Side-chain substitutions in a minibinder against a GCN5-related N-acetyltransferase

A surface where arginines lie among exposed backbone and nonpolar side chains asks a binder to accommodate charge, satisfy hydrogen bonds and exclude water within a small area. This site on a GCN5-related N-acetyltransferase from Burkholderiaceae posed that problem across two helices, a glycine-rich loop and the end of the chain. Every structure and every statement about binding here came from computational prediction, and none from measurement.

Target sequence: MLIRQLVPSDALSFQALRLSGLKETPTSFASSYEEEVHRSSDDIERQLTKQDDRGVFGAFHDTQLIGIAGLGRENHTKLRHKAFVWGVYVAPEQRGRGVSRVLVSEAIRFAQSVPGITQVNITANACNDVAIRLYSSLGFKQFGLESGSMIVEGKRYDEVHMSLHFEPR

Starting binder sequence: EEYYYLDDDGEEVSEEEYKYVVKEAKEQDKKLLELFLSVGIVKSEEEFKEHLKEWPRFRIKKRR

The two are predicted to dock like this:
Amino acid sequence: MLIRQLVPSDALSFQALRLSGLKETPTSFASSYEEEVHRSSDDIERQLTKQDDRGVFGAFHDTQLIGIAGLGRENHTKLRHKAFVWGVYVAPEQRGRGVSRVLVSEAIRFAQSVPGITQVNITANACNDVAIRLYSSLGFKQFGLESGSMIVEGKRYDEVHMSLHFEPR
Amino acid sequence: EEYYYLDDDGEEVSEEEYKYVVKEAKEQDKKLLELFLSVGIVKSEEEFKEHLKEWPRFRIKKRR
Repeated sequence: MLIRQLVPSDALSFQALRLSGLKETPTSFASSYEEEVHRSSDDIERQLTKQDDRGVFGAFHDTQLIGIAGLGRENHTKLRHKAFVWGVYVAPEQRGRGVSRVLVSEAIRFAQSVPGITQVNITANACNDVAIRLYSSLGFKQFGLESGSMIVEGKRYDEVHMSLHFEPR
Repeated sequence: EEYYYLDDDGEEVSEEEYKYVVKEAKEQDKKLLELFLSVGIVKSEEEFKEHLKEWPRFRIKKRR
């Protein structure tokens, strides 16, 4: 299994895998299939263009993209010490091999390499015990519960908010 | 099968898959140790080993 940051030439593979996740588990994502299905290749390529403080990480099996996790950074000056993990998804047929753990670990490693980032945040559906256990196993600690964080097909879903704080270097 | 293996993705895996993944995890655990030391989650390899005991990659569950 190869782990690397995605590049613009990965745009179609990335979109295909992300759209699959949006359909399979809509409560795991803030956006919807309908909001993303018509994104242009150019827009996605710009998203995957290398930046020093954010990116998307992919897991590959025999050159096929099988898992993704994004690392973003807060944009406002007072908040730029904070990064966040987003869009964690693994193809169903590739589960059971620790792919999510490796992807999130790589996102944390990238955030730690960025000057000025001192913490990483992540959210999970409050009913998603699997994700919460995984993130806890990587050092994330819950700091909040957001009641009614999203509505999917008329139903309210709560989210837990978790953070990993880097120790001072 | 009286019991089964449950992984980090919440998926049941066969004993054969479990044994394969455990063998592969040694390299992943070396990288994870490096990360945990660098971000301060653990202070030593000994603490890391204790962490892995608290958070095993697989849980063994008994069938109902």

Each mutant was made from, and compared with, the baseline, meaning the best design up to that point. All mutations were in the binder.

The first mutant combined two loop mutations, D7G and E11N. D7 lay against target G96 and hydrogen-bonded to its backbone, while E11 only grazed target R95. The pair was predicted to be strongly deleterious. The mutant could not be placed reliably on the target, so its contacts were unknown. Glycine may have loosened the loop, but its effect could not be separated from that of E11N.

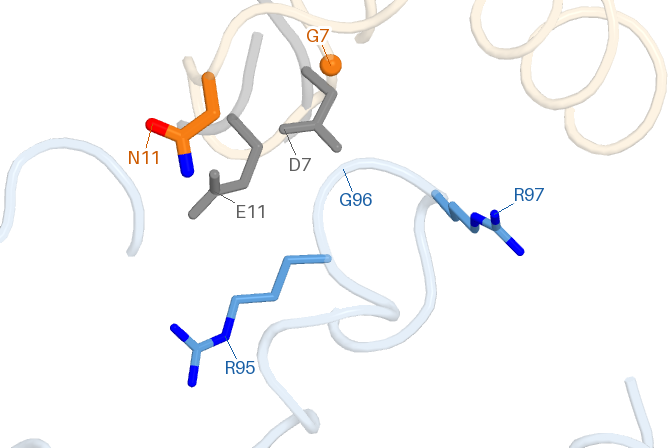
D7G and E11N near target R95, G96 and R97, with old side chains in gray, new ones in orange and target residues in blue. Here and below, any dashes link polar atoms that lie close in one sampled model; the text follows the consensus of the predictions, so the two can differ.

D9S and L32D were made together. In the loop, D9 touched target R95 and hydrogen-bonded to S100 and the backbone of G96. L32, in the binder's first helix, made marginal contact with target R101, S105 and L138. This mutant was predicted to bind worse, and its binding mode was uncertain. Shortening a hydrogen-bonding side chain could have been responsible, as could putting a charge in place of a helix leucine.

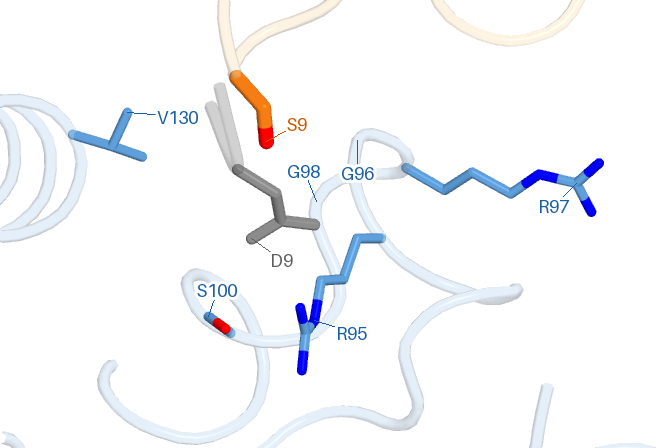
D9S beside target residues R95 to G98, S100 and V130.

W55H replaced a loop tryptophan that rested against R133, S136 and S137 on a target helix. The mutation was predicted to be deleterious. No dependable model of the complex emerged. In this background, the binder may have relied on the broad indole ring to stay seated.

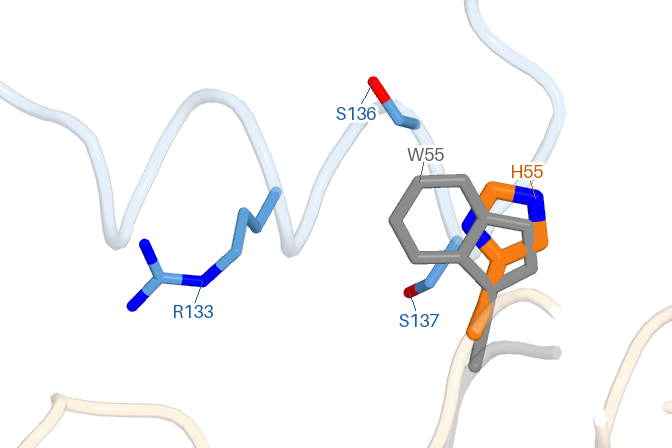
W55H with target R133, S136 and S137.

Q28W and S38Y put aromatic rings on the first helix, where Q28 had contacted target V102 and the backbone of S38 had hydrogen-bonded to target Q112. The combination was predicted to be neutral and was not kept. W28 reached target M1, I3, A59 and V99 as well as V102, and Y38 leaned on target R109. The binder shifted, gaining contacts through L32, L35 and V39 but losing the hydrogen bonds from D7 and D9 to target G96. Added packing along the helix seemed to be offset by losses in the loop.

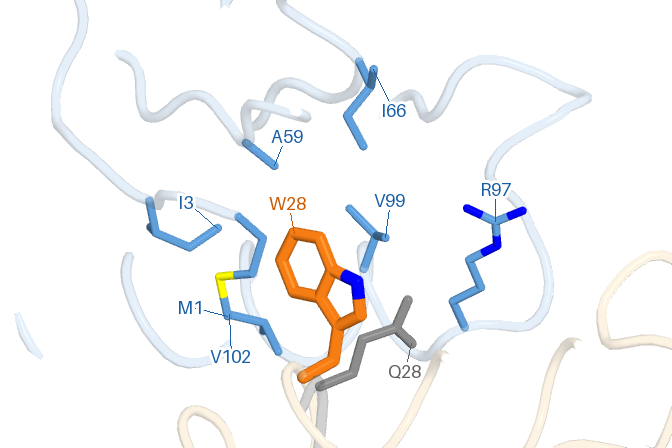
Q28W among target M1, I3, A59, V99 and V102, with the old binder laid onto the new pose.

D9F exchanged the aspartate that met target R95, G96 and S100 for a phenylalanine. Predicted binding was much worse, with no trustworthy placement of the binder. A phenyl ring cannot reproduce a carboxylate's hydrogen bonds, and it was probably too bulky for this polar spot.

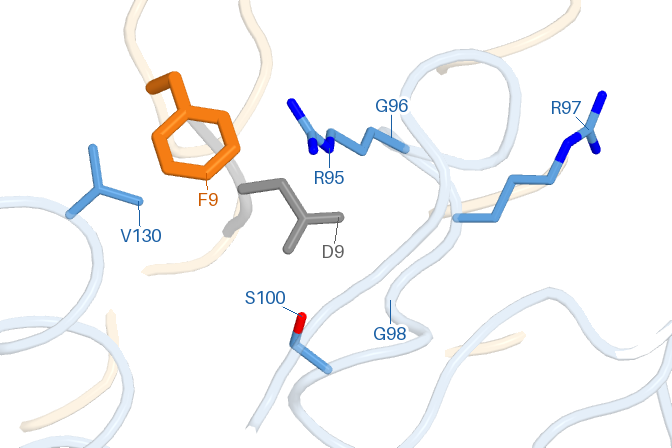
D9F laid onto the baseline pose, near target R95 to G98, S100 and V130.

The next mutant carried H51Q and R59W. H51, in the second helix, hydrogen-bonded to the backbone of target S137. R59, on a strand, lay against target R133 despite their like charges. Together the mutations were predicted to be strongly deleterious, and the complex was poorly defined. Any relief of repulsion was apparently outweighed, though neither mutation could be singled out.

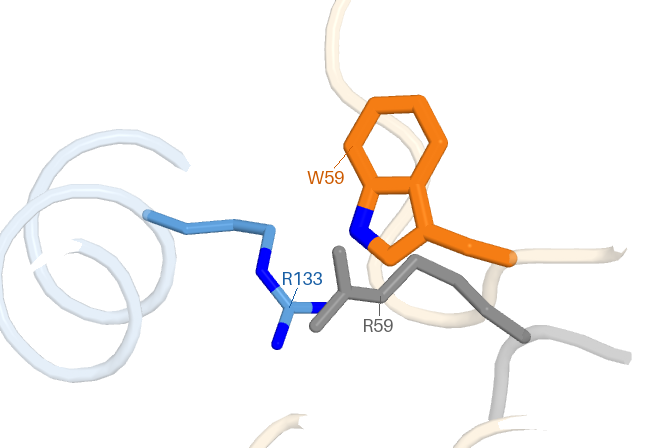
R59W next to target R133.

V39Q altered the end of the first helix, where valine contacted target Q112 and F166 and shared a backbone-to-backbone hydrogen bond with target E167. The mutant was predicted to bind much worse. Its position on the target was unresolved. A longer, polar side chain plausibly fitted badly where a compact, nonpolar one had let the two backbones meet.

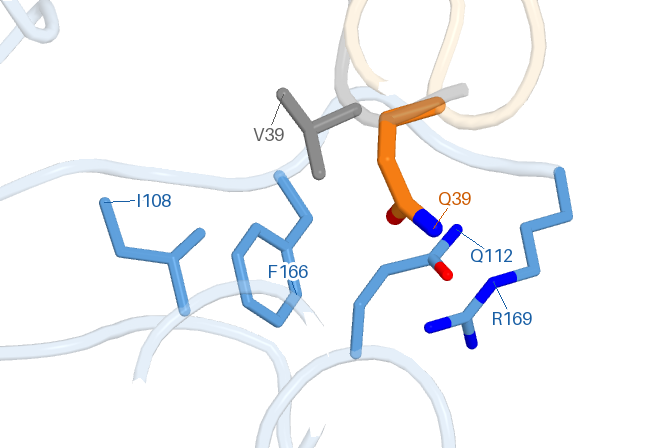
V39Q laid onto the baseline pose, with target I108, Q112, F166 and R169.

D7N swapped a carboxylate for an amide at the loop residue that touched target G96 and hydrogen-bonded to its backbone. It was predicted to be strongly beneficial, and this mutant replaced the starting design as the baseline. N7 still touched G96, but without the hydrogen bond. Binder D8 and D9 both settled against that glycine, and D8 formed a backbone-to-backbone hydrogen bond with it. In exchange, D8 lost target L134, and D9 lost target R95 and S100. Removing one charge from three consecutive aspartates may have let the loop fit the target backbone more closely. The earlier glycine had also removed that charge, but it took away the whole side chain and came with a second mutation.

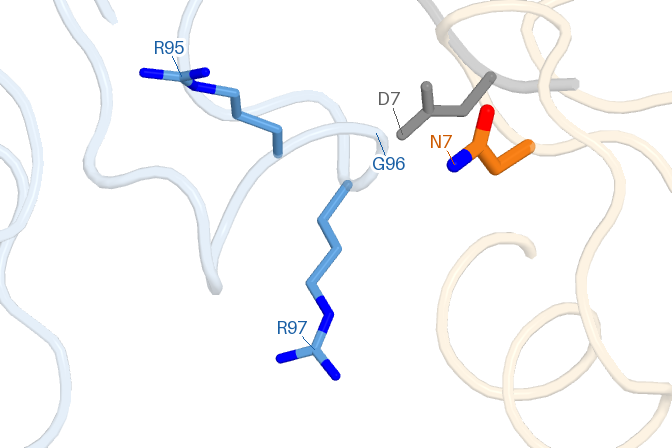
D7N with target R95, G96 and R97.

W55H was then made in the D7N background, where the tryptophan still lay along target R133, S136 and S137. Here it was predicted to be beneficial, and it was carried forward. H55 kept only the contact with S137, which binder H51 now also pressed against. Binder R59 was no longer close to the like charge of target R133, although the backbone of binder P56 lost its hydrogen bond to that arginine. With the N7 loop seated differently, the binder could perhaps spare the large ring and relax at this edge. The same mutation thus had opposite predicted effects in backgrounds that differed by one residue.

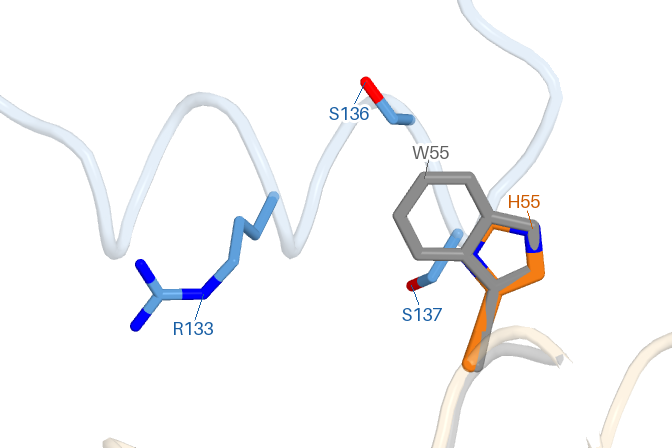
W55H in the neighborhood of target R133, S136 and S137.

H55L put leucine in place of the histidine touching target S137. A large loss of binding was predicted, and the modelled arrangement was too uncertain to interpret. Both histidine and tryptophan offer a flat ring with a polar nitrogen, which may suit this serine-lined surface better than a branched hydrocarbon.

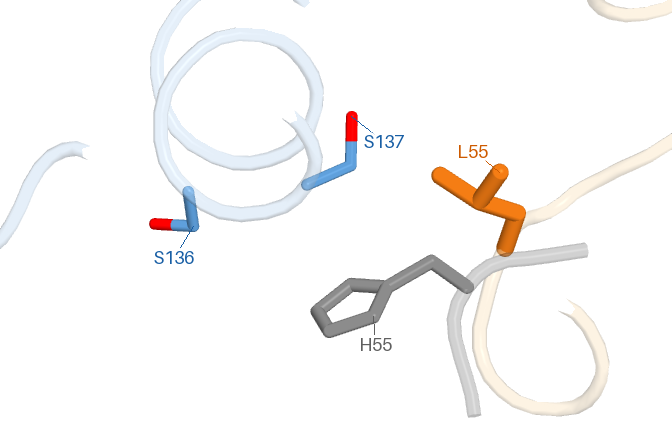
H55L beside target S136 and S137.

K31D and H51W changed one residue in each helix. K31 had only brushed target R109, whereas H51 lay against target S137 and hydrogen-bonded to its backbone. The double mutant was predicted to bind better and became the baseline. W51 preserved both interactions and extended to target G139, while D31 remained at the fringe of R109. The indole probably covered more surface while retaining an NH donor, and the charge reversal may have suited the nearby arginine. Neither mutation was tested alone, so the gain belonged to the pair.

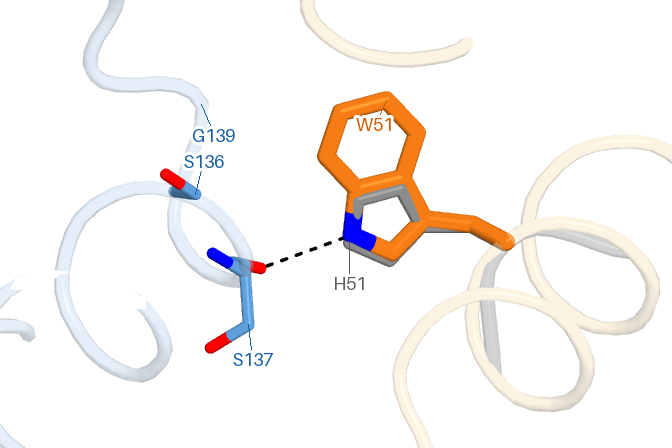
H51W with target S136, S137 and G139.

Y20E placed an acid on the first helix, where tyrosine had rested against target R97. The mutant was predicted to bind worse. E20 hardly reached the arginine, whose salt bridge switched from binder E17 to binder E24. The design therefore appeared to give up the ring's packing while merely trading one ion pair for another.

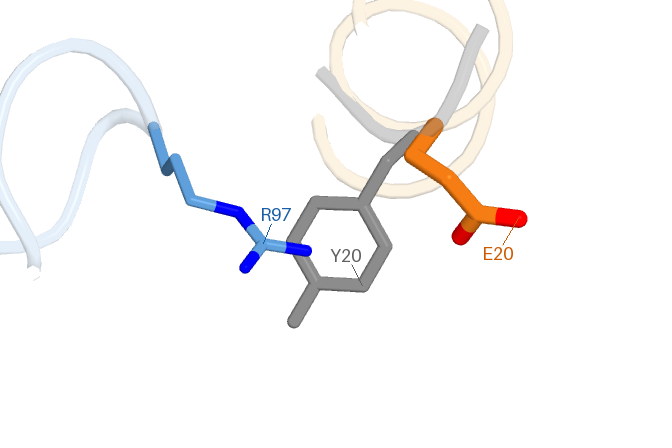
Y20E next to target R97.

L32P changed the first-helix leucine that lightly contacted target R101, S105 and L138. The prediction was strongly deleterious, with no well-defined complex. Proline lacks the backbone NH needed within a helix, so it probably distorted the segment carrying binder L35, F36 and V39.

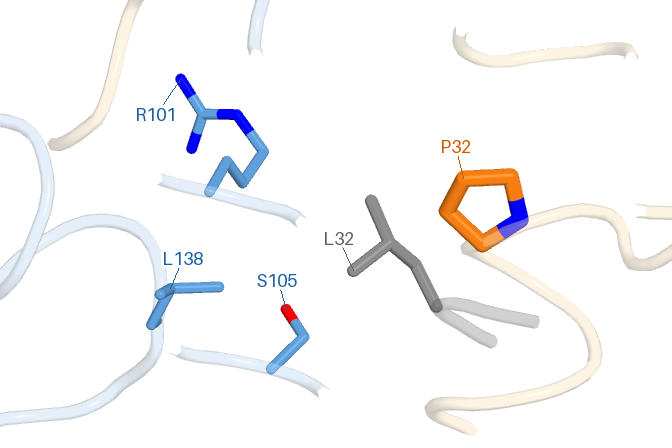
L32P laid onto the baseline pose, near target R101, S105 and L138.

Y20R substituted arginine for the tyrosine lying against target R97. Binding was predicted to be much worse. R20 brought its positive charge close to R97, and binder R57 likewise approached target R101. Binder D8 lost its backbone hydrogen bond to target G96 and its contacts with G96 and G98. New interactions, from binder E24 to target R97 and binder V39 to target Q112, did not appear to offset the repulsion and the loosened loop. Since both charges fared worse than tyrosine, the ring was probably what mattered at this position.

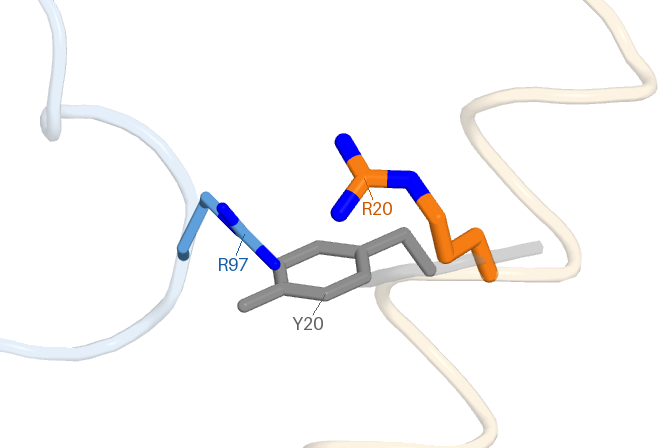
Y20R next to target R97.

D31Q was paired with V39H. D31 sat at the edge of target R109, and V39 by now nestled against target L164 and F166, keeping its backbone hydrogen bond to target E167. The pair was predicted to be strongly deleterious, and no reliable contacts could be read. The V39Q result made histidine the likelier cause, but loss of the charge at position 31 could have contributed.

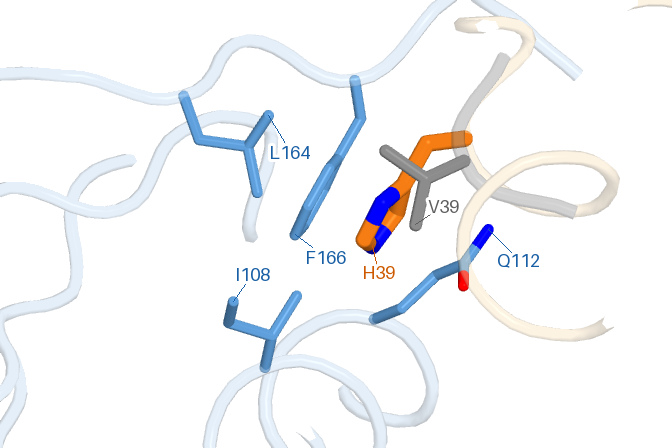
V39H among target I108, Q112, L164 and F166.

V39Y enlarged the same valine, with its contacts to target L164, F166 and E167. This mutant was predicted to bind much worse. Y39 touched target I108, L164 and F166 and hydrogen-bonded to the backbone of target L138. However, the backbone bond to E167 was gone, and binder D8 lost contact with target G98. The ring seemed to find new partners at the cost of holding the two backbones apart.

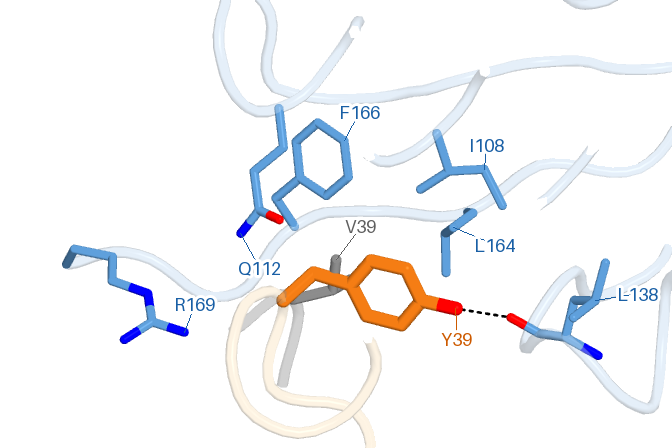
V39Y among target I108, Q112, L138, L164, F166 and R169.

The best design overall carried D7N, K31D, H51W and W55H. It was predicted to bind much better than the starting design, and its interface was modelled with confidence.

Final binder sequence: EEYYYLNDDGEEVSEEEYKYVVKEAKEQDKDLLELFLSVGIVKSEEEFKEWLKEHPRFRIKKRR

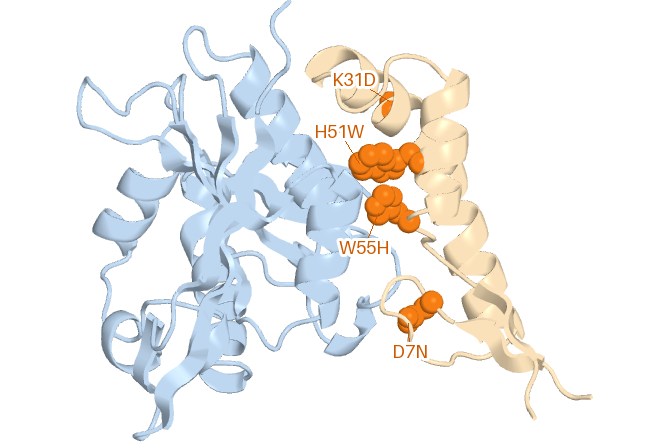
The whole final complex, with the target in pale blue, the binder in pale orange and the side chains that differ from the start as orange spheres.

Taken together, the predictions favored a binder that met the target's exposed backbone at several separate places. Around target G96, they favored a loop of short polar residues: neutral asparagine at position 7, followed by D8, which also formed a salt bridge with target R101, and the hydrogen-bonding D9. At target L164 and F166, they favored a compact valine at position 39, with its backbone paired to target E167. At target S137, they favored a ring with an NH donor at position 51, where tryptophan was preferred in combination with D31, and histidine at position 55 once N7 was present.

Between these places, binder Y20 and E17 supplied a ring and a counter-charge for target R97. Binder L35, F36 and I41 provided nonpolar packing in the model, though they were never varied. The predictions disfavored larger or polar side chains at position 39, either charge at 20, phenylalanine at 9, leucine at 55 and proline at 32. Extra bulk brought no predicted gain when it came at the expense of hydrogen bonds to the target's backbone.